The target is the transcriptional regulatory protein PcoR, from Gammaproteobacteria.

Target sequence: MQRILIVEDEQKTGRYLQQGLVEEGYQADLFNNGRDGLGAASKGQYDLIILDVMLPFLDGWQIISALRESGHEEPVLFLTAKDNVRDKVKGLELGADDYLIKPFDFTELVARVRTYCAGHARRPQQSAPSPI

Starting minibinder sequence: SEEEEEEELSEEEMEELLEEAYNFFSEYLRELPEEDGVDIDDVMDVLEDVKLEMRDIAKNSEGFEEFMERLNKLYVKYLVIFMKMENARNQ

Computed backbone of the complex, before any changes:
């Protein structure tokens, strides 16, 4: 089962995302602040991190920088309210894999989640073939 | 020719941002459980280092962009340090 971390301070949005991803067959952990999200990311083994850029006190740029400097390489999908080139370039330079601009359709989110998780989940688990 | 400009920070605004950062790290300290073997003296030494670096940022930053860049680097640096202290007790 693939594990997704969600860091989103808007409670209704976060719970909507969590429940939707669970319905899609993922384990989804939700944190509503950057510190708890960073702590979970540093201790957990997630297949994808969904990270709001605009968090109070500790923003998404600071979180991804700390994760990458600590050796965490998990894919990161940013949620951002801004569609400007500087923020997109900054996120990618800090090690984000993609971004999604709010407001977004849940189906668009799931499509991106499938893309970043599917690299490992698209292969059927094939044990070594039985001896003839 | 008017905006799209670099904002200047007043001394009051810089001090508020630095105080917010210090309060964040002090709160992080409060969340570190004593039963996990974290030496409080080591944590207090790191927090003192945070203070010293903040003083340098306040004194030596030139303009808004450099101040914010140095403040963000301070956040990342000490987040990594505290994460390592917290995670060192995991087996």
């Amino acid at each position: 089962m693939q594990r997704i971390l969600i860091v989103e301070d808007e409670q209704k949005t976060g719970r909507y995302l969590q429940q939707g991803l669970v319905e899609e067959g993922y384990q989804a952990d939700l944190f509503n602040n950057g510190r708890d999200g960073l702590g979970a990311a540093s201790k957990g083994q997630y297949d994808l991190i969904i990270l709001d850029v605009m968090l109070p006190f500790l923003d998404g740029w600071q979180i991804i920088s700390a994760l990458r400097e600590s050796g965490h390489e998990e894919p990161v999908l940013f949620l951002t309210a801004k569609d400007n080139v500087r923020d997109k370039v900054k996120g990618l330079e800090l090690g984000a894999d993609d971004y999604l601009i709010k407001p977004f359709d849940f189906t668009e989110l799931v499509a991106r989640v499938r893309t970043y998780c599917a690299g490992h989940a698209r292969r059927p688990q094939q044990s070594a073939p039985s001896p003839i | 020719s008017e905006e799209e400009e670099e904002e200047e920070l007043s001394e009051e605004e810089m001090e508020e941002l630095l105080e917010e950062a210090y309060n964040f790290f002090s709160e992080y300290l409060r969340e570190l459980p004593e039963e996990d073997g974290v030496d409080i003296d080591d944590v207090m030494d790191v927090l003192e280092d945070v203070k010293l670096e903040m003083r340098d940022i306040a004194k030596n930053s030139e303009g808004f962009e450099e101040f914010m860049e140095r403040l963000n680097k301070l956040y990342v640096k000490y987040l990594v340090i505290f994460m390592k202290m917290e995670n060192a007790r995991n087996q």

Every structure and binding outcome described here is a computational prediction, and none comes from an assay.

## Mutant 1: Leu79→Met and Val80→Ala

Relative to the starting design, Leu79→Met with Val80→Ala is predicted to make a poorer binder. Both positions lie on the binder's third helix, where Leu79 rests against the target's Leu38, Leu58 and Ala66, and Val80 against Ala66. The mutant has no reliable bound structure, so the loss cannot be traced to either side chain. Neither mutation is kept.

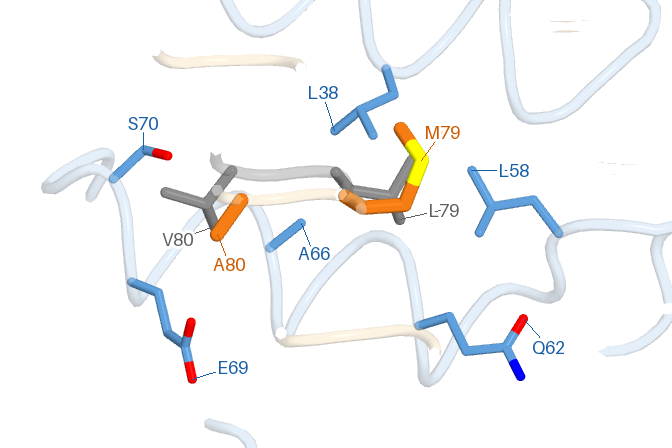
Leu79→Met and Val80→Ala near target Leu38, Leu58 and Ala66, with old side chains in gray, new ones in orange and target residues in blue. Each close-up shows one of several predicted models, with close polar atoms joined by dashes; the discussion ignores those that don't recur across predictions.

## Mutant 2: Leu79→Ala

With Leu79→Ala alone, predicted binding improves. Alanine gives up the target's Leu38 and Ala66 and touches only Leu58. A gain from a smaller side chain suggests that leucine crowds this spot, and that a methyl group lets the helix settle more comfortably. This mutant becomes the best design so far.

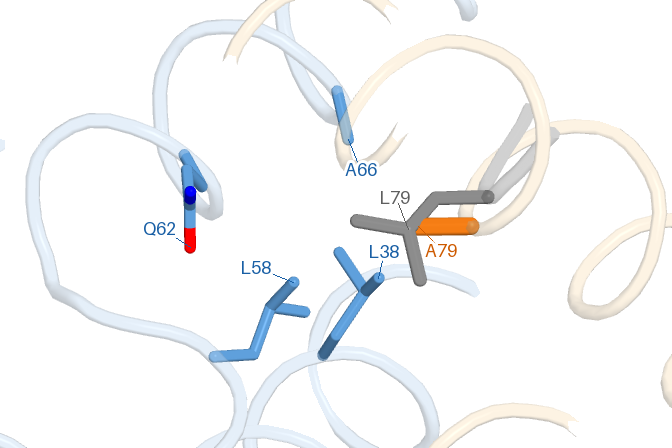
Leu79→Ala beside target Leu38, Leu58, Gln62 and Ala66.

## Mutant 3: Glu31→Asp and Val76→Asn

Against the best design so far, Glu31→Asp with Val76→Asn likely loses heavily on binding. Glu31, on the binder's first helix, lies against the target's Arg35, while Val76, on the third, covers Gln62, Ser65 and Ala66. The mutant cannot be placed on the target with confidence. Burying a polar amide in place of valine could be costly, though the shortened acid may also contribute. Both are discarded.

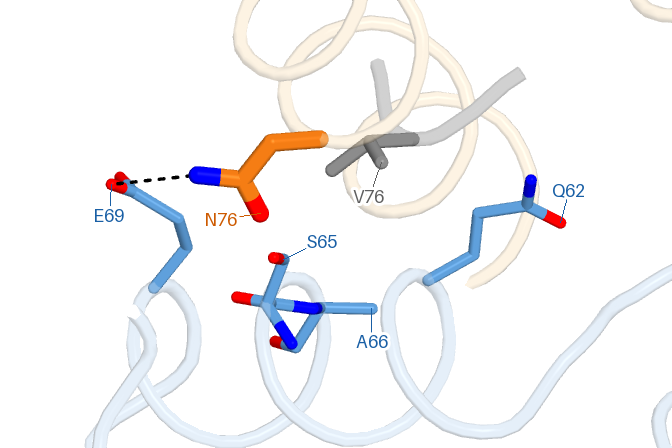
Val76→Asn facing target Gln62, Ser65, Ala66 and Glu69.

## Mutant 4: Tyr28→Gly and Met83→Asp

With Tyr28→Gly and Met83→Asp in place, the binder is predicted to fall far short of the best design so far. Tyr28 normally leans on the target's Arg35, and Met83 on Leu38 and Ser42. No dependable complex emerges. Glycine removes a ring and tends to weaken helices, while aspartate brings charge to a partly hydrophobic site, so either could be responsible. Neither is retained.

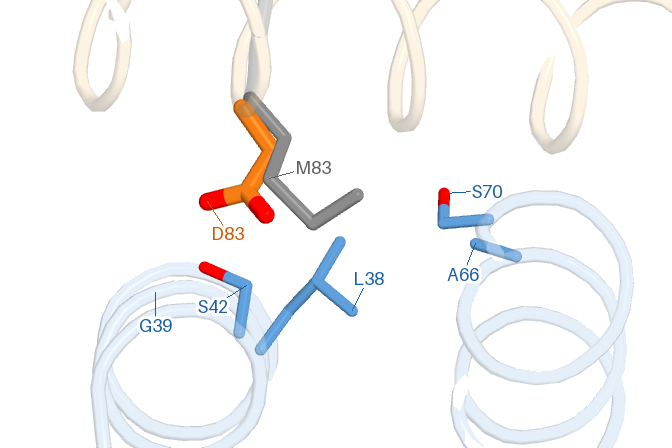
Met83→Asp, laid onto the earlier design's pose, near target Leu38, Ser42 and Ala66.

## Mutant 5: Val80→Arg and Met83→Thr

Val80→Arg with Met83→Thr is expected to make a much poorer binder than the best design so far. The bound arrangement is again uncertain. A long, charged arginine may fit badly where valine meets the target's Ala66, and threonine may be too short to replace methionine against Leu38 and Ser42. The binder keeps Val80 and Met83.

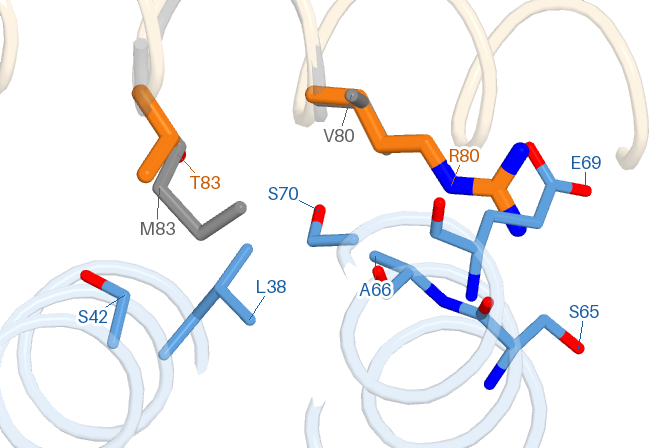
Val80→Arg and Met83→Thr, laid onto the earlier design's pose, near target Leu38, Ser42 and Ala66.

## Mutant 6: Phe24→Asn and Tyr28→Trp

If Phe24→Asn and Tyr28→Trp were made together, binding would probably improve. Beforehand, Phe24 contacts the target's Arg35, Phe57 and Leu58, and Tyr28 reaches only Arg35. Afterward, Trp28 spans all three, and Asn24 touches just Phe57. The binder's Phe25 and Tyr75 also gain contact with Phe57. The broad indole seems to take over from the phenylalanine one turn away, with asparagine leaving it room. Both mutations are carried forward.

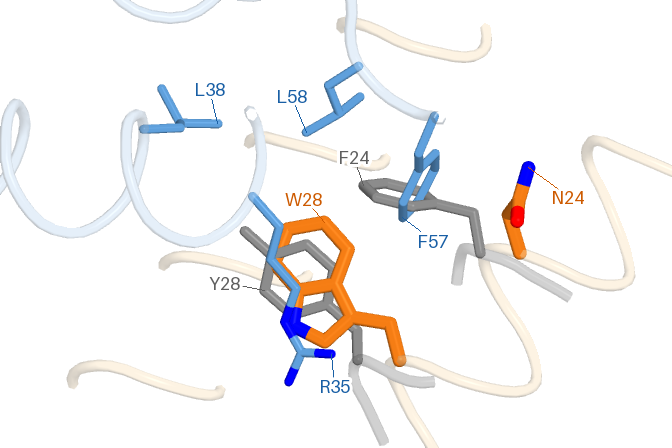
Phe24→Asn and Tyr28→Trp beside target Arg35, Leu38, Phe57 and Leu58.

## Mutant 7: Glu31→Asn and Asn72→Lys

Against the best design so far, Glu31→Asn with Asn72→Lys likely loses on binding. Glu31 forms a salt bridge with the target's Arg35, which neutral asparagine only grazes. On the third helix, Asn72 hydrogen-bonds to the target's Gln62, which the longer lysine hardly engages. Either lost interaction could account for the decline, and the pair is dropped.

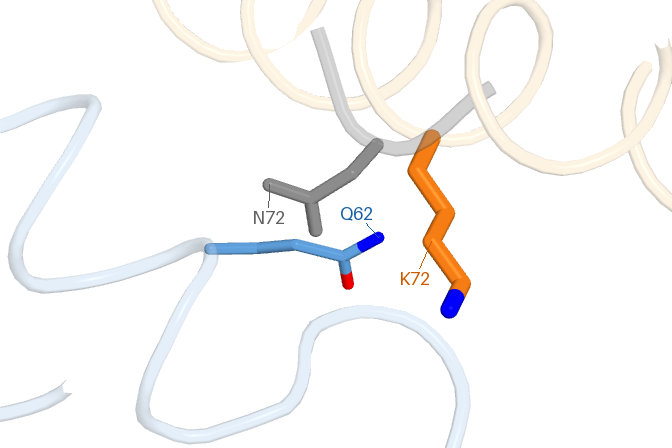
Asn72→Lys next to target Gln62.

## Mutant 8: Tyr75→Lys

With Tyr75→Lys in place, the binder is predicted to roughly match the best design so far. Tyrosine lies against the target's Phe57 and Gln62. Lysine keeps both, reaches Leu58 and adds a hydrogen bond to the Phe57 backbone, while the binder's Asn87 loses touch with the target's Lys43. Lysine's hydrocarbon stem and polar tip apparently make a fair substitute for the ring, but Tyr75 stays.

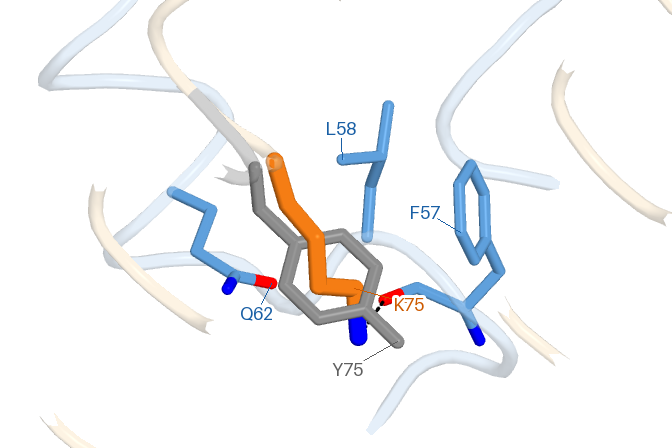
Tyr75→Lys beside target Phe57, Leu58 and Gln62.

## Mutant 9: Phe25→Leu and Ala79→Leu

Relative to the best design so far, Phe25→Leu with Ala79→Leu makes a far poorer binder in the prediction. Phe25 sits against the target's Phe57 and Ala79 against Leu58, and the mutant has no trustworthy docked structure. It both removes an aromatic partner for Phe57 and restores bulk that seemed unhelpful in mutant 2. Neither change is adopted.

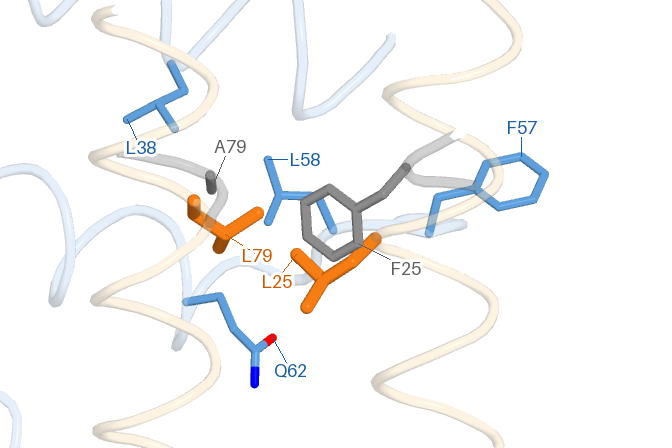
Ala79→Leu and Phe25→Leu near target Leu38, Phe57, Leu58 and Gln62.

## Mutant 10: Asn24→Val and Asn72→Ser

If Asn24→Val and Asn72→Ser were made, binding would probably be severely compromised. Valine still touches the target's Phe57, but the binder's Phe25, Trp28 and Tyr75 all lose it. Serine also fails here to keep the hydrogen bond to Gln62. The unraveling around Phe57 may reflect a poor fit for branched valine, although the two effects cannot be separated. Both asparagines remain.

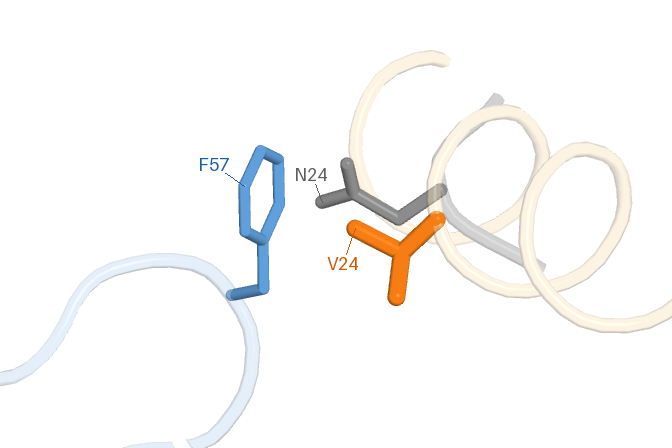
Asn24→Val next to target Phe57.

## Mutant 11: Ala79→Leu

Against the best design so far, Ala79→Leu alone likely loses by a wide margin. Alanine's contact with the target's Leu58 gives way to a complex that cannot be modeled convincingly. This change would suffice to explain mutant 9, leaving the role of Phe25 open. Leucine may be even harder to accommodate now that Trp28 also lies on Leu58. Ala79 is retained.

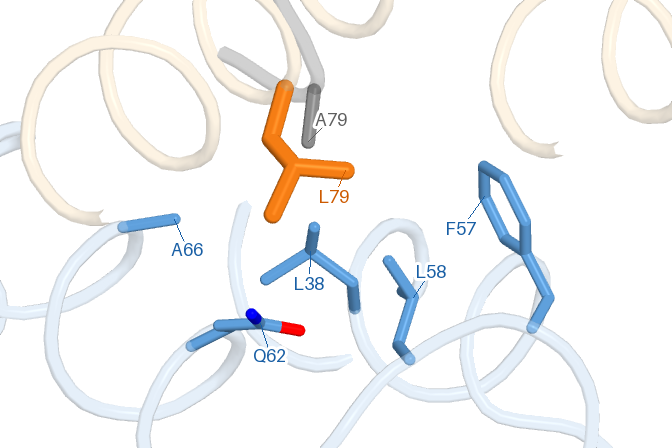
Ala79→Leu among target Leu38, Phe57, Leu58, Gln62 and Ala66.

## Mutant 12: Glu86→Ile and Asn87→Lys

With Glu86→Ile and Asn87→Lys in place, the binder is predicted to outbind the best design so far. Near the end of the third helix, position 86 trades a salt bridge with the target's Arg35 for packing against Ser42 and Lys43. Position 87 gives up a hydrogen bond to Ser42 and contact with Lys43, and now only brushes Ser42.

The binder's Met83 shifts from Ser42 toward Ala66 and Ser70, and its Asp36 gains a salt bridge with the target's Lys43. The benefit may come from this wider reseating, and both mutations are kept.

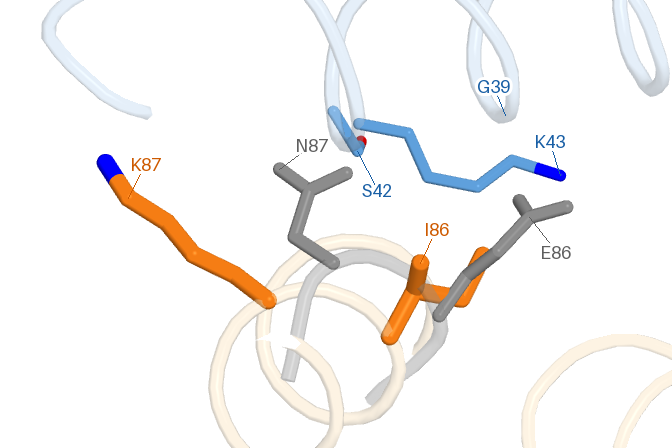
Asn87→Lys and Glu86→Ile, with the old binder laid onto the new pose, near target Gly39, Ser42 and Lys43.

## Mutant 13: Asn72→Ser and Tyr75→Lys

Relative to the best design so far, Asn72→Ser with Tyr75→Lys is computed to make a better binder. This time serine preserves the hydrogen bond to the target's Gln62. Lys75 relinquishes tyrosine's contacts with Leu58 and Gln62, but stays on Phe57 and hydrogen-bonds to its backbone. The binder's Ala21 now reaches Phe57 and Trp28 extends to Gly34 and Leu38, while Ala79 leaves Leu58.

Neither mutation brought a gain in its earlier setting, so their value seems to depend on each other or on their surroundings. Both go forward.

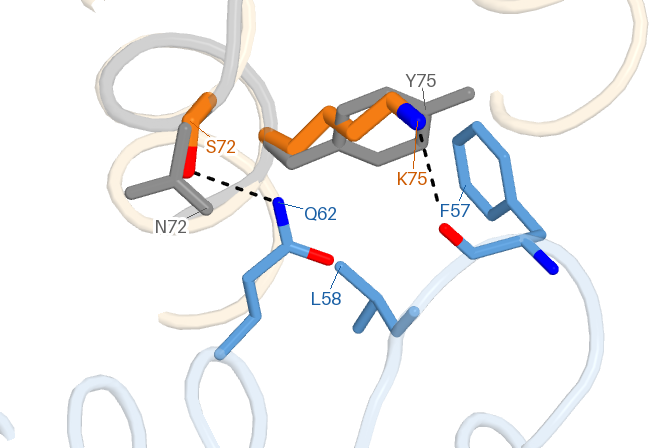
Tyr75→Lys and Asn72→Ser beside target Phe57, Leu58 and Gln62.

## Mutant 14: Asn24→Phe

If Asn24→Phe were made, binding would probably be compromised. Where asparagine touches only the target's Phe57, phenylalanine also reaches Arg35 and Leu58, but the binder's Trp28 loses Gly34 and Phe57. The rings appear to compete for one surface, so extra contact at position 24 comes at the tryptophan's expense. Asn24 stays.

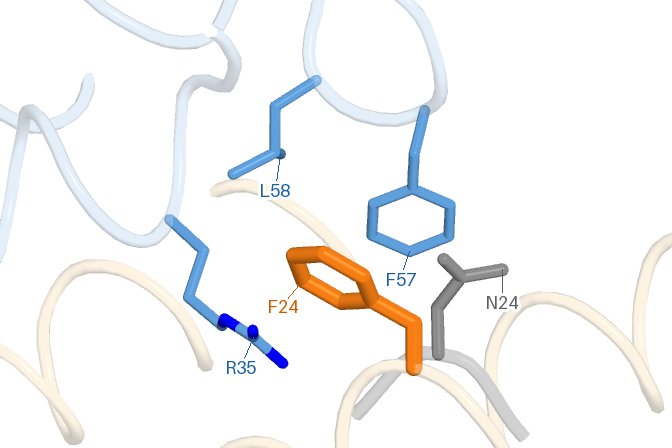
Asn24→Phe beside target Arg35, Phe57 and Leu58.

## Mutant 15: Glu31→Asp

Against the best design so far, Glu31→Asp likely ties on binding. By this stage Glu31 makes only glancing contact with the target's Arg35, and aspartate does the same with the same charge. The tie casts suspicion on Val76→Asn in mutant 3, although Glu31 was more engaged in that design. The mutation is not kept.

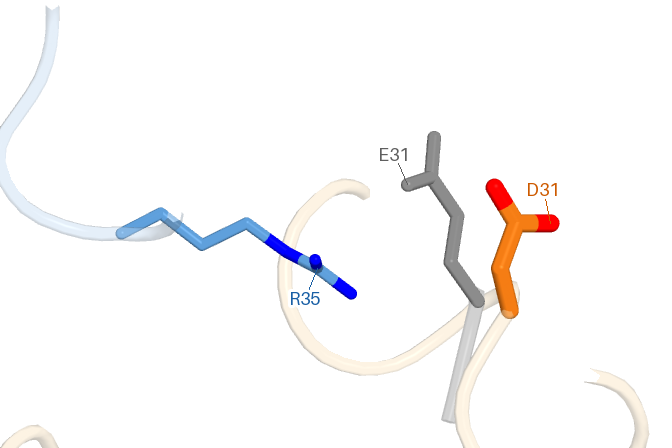
Glu31→Asp near target Arg35.

## Mutant 16: Asn24→Met and Glu31→Tyr

With Asn24→Met and Glu31→Tyr in place, the binder is expected to underperform the best design so far. Methionine keeps the contact with the target's Phe57, and tyrosine lies more fully against Arg35 than glutamate does. However, the binder's Trp28 loses Gly34, and its Phe82 loses Leu38 and Gly39. The added bulk may disturb the seating of both helices, and neither mutation is retained.

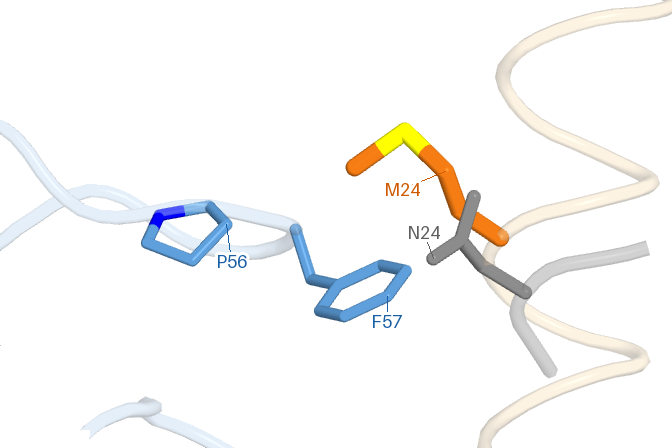
Asn24→Met near target Pro56 and Phe57.

## Mutant 17: Asn24→Phe and Glu31→Arg

Relative to the best design so far, Asn24→Phe with Glu31→Arg gives a poorer predicted binder. Arg31 forms a salt bridge with the target's Asp36 but brings like charge close to the target's Arg35, which now pairs with the binder's Glu27. Phe24 again spreads over Arg35, Phe57 and Leu58, while Trp28 loses Gly34, Phe57 and a backbone hydrogen bond with Arg35. The new salt bridges apparently cannot offset the phenylalanine's cost, and the pair is set aside.

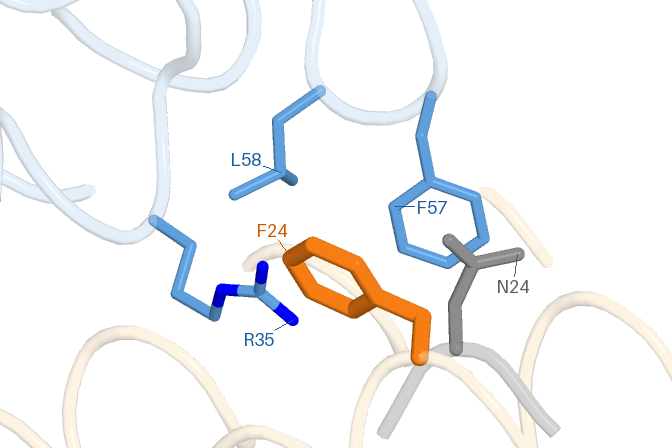
Asn24→Phe against target Arg35, Phe57 and Leu58.

## Mutant 18: Asn24→Phe and Glu27→Asp

If Asn24→Phe and Glu27→Asp were made, binding would probably be badly compromised. Phe24 takes the same contacts as in mutant 17, and Trp28 suffers the same losses. Either acid at position 27 scarcely meets the target's Arg35, so the contacts do not explain why the drop exceeds that of Asn24→Phe alone. Neither change is kept.

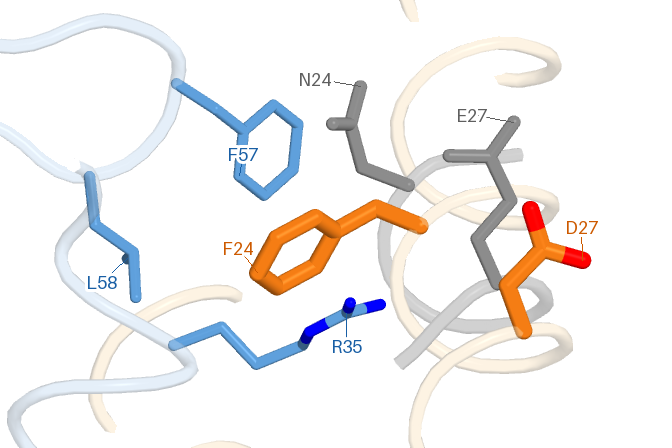
Asn24→Phe and Glu27→Asp near target Arg35, Phe57 and Leu58.

## What the target favors

The best design overall is mutant 13, which carries Phe24→Asn, Tyr28→Trp, Asn72→Ser, Tyr75→Lys, Leu79→Ala, Glu86→Ile and Asn87→Lys. It is predicted to bind far better than the starting design, with a confidently modeled interface.

Final sequence: SEEEEEEELSEEEMEELLEEAYNNFSEWLRELPEEDGVDIDDVMDVLEDVKLEMRDIAKNSEGFEEFMERLSKLKVKYAVIFMKMIKARNQ

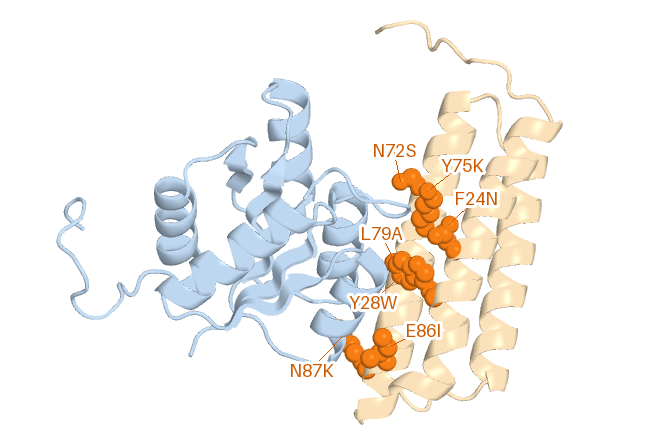
The final complex, with the target in pale blue, the binder in pale orange and side chains that differ from the start as orange spheres.

On the binder's first helix, the predictions favor one large aromatic side chain, Trp28, spread across the target's Gly34, Arg35, Leu38, Phe57 and Leu58, with a compact asparagine at position 24. The binder's Ala21, Asn24, Phe25 and Lys75 also gather around Phe57, and Lys75 hydrogen-bonds to its backbone.

On the third helix, they favor a short hydrogen-bonding residue at 72 for the target's Gln62, alanine at 79, and nonpolar side chains along the target's helices: Val76 and Val80 at Ala66, Phe82 and Met83 at Leu38, and Ile86 at Ser42 and Lys43. Complementary polar groups finish the edges. In the final model, the binder's Glu35 and Asp36 pair with the target's Arg35 and Lys43 respectively, and its Lys87 hydrogen-bonds to His72 and the Ser70 backbone.

The predictions most clearly disfavor leucine at 79 and phenylalanine at 24 alongside Trp28. Polar or charged replacements at 76, 80 and 83 also look risky, though they appear only in double mutants. A side chain that gains contacts of its own is a poor bargain when it costs Trp28 its fit.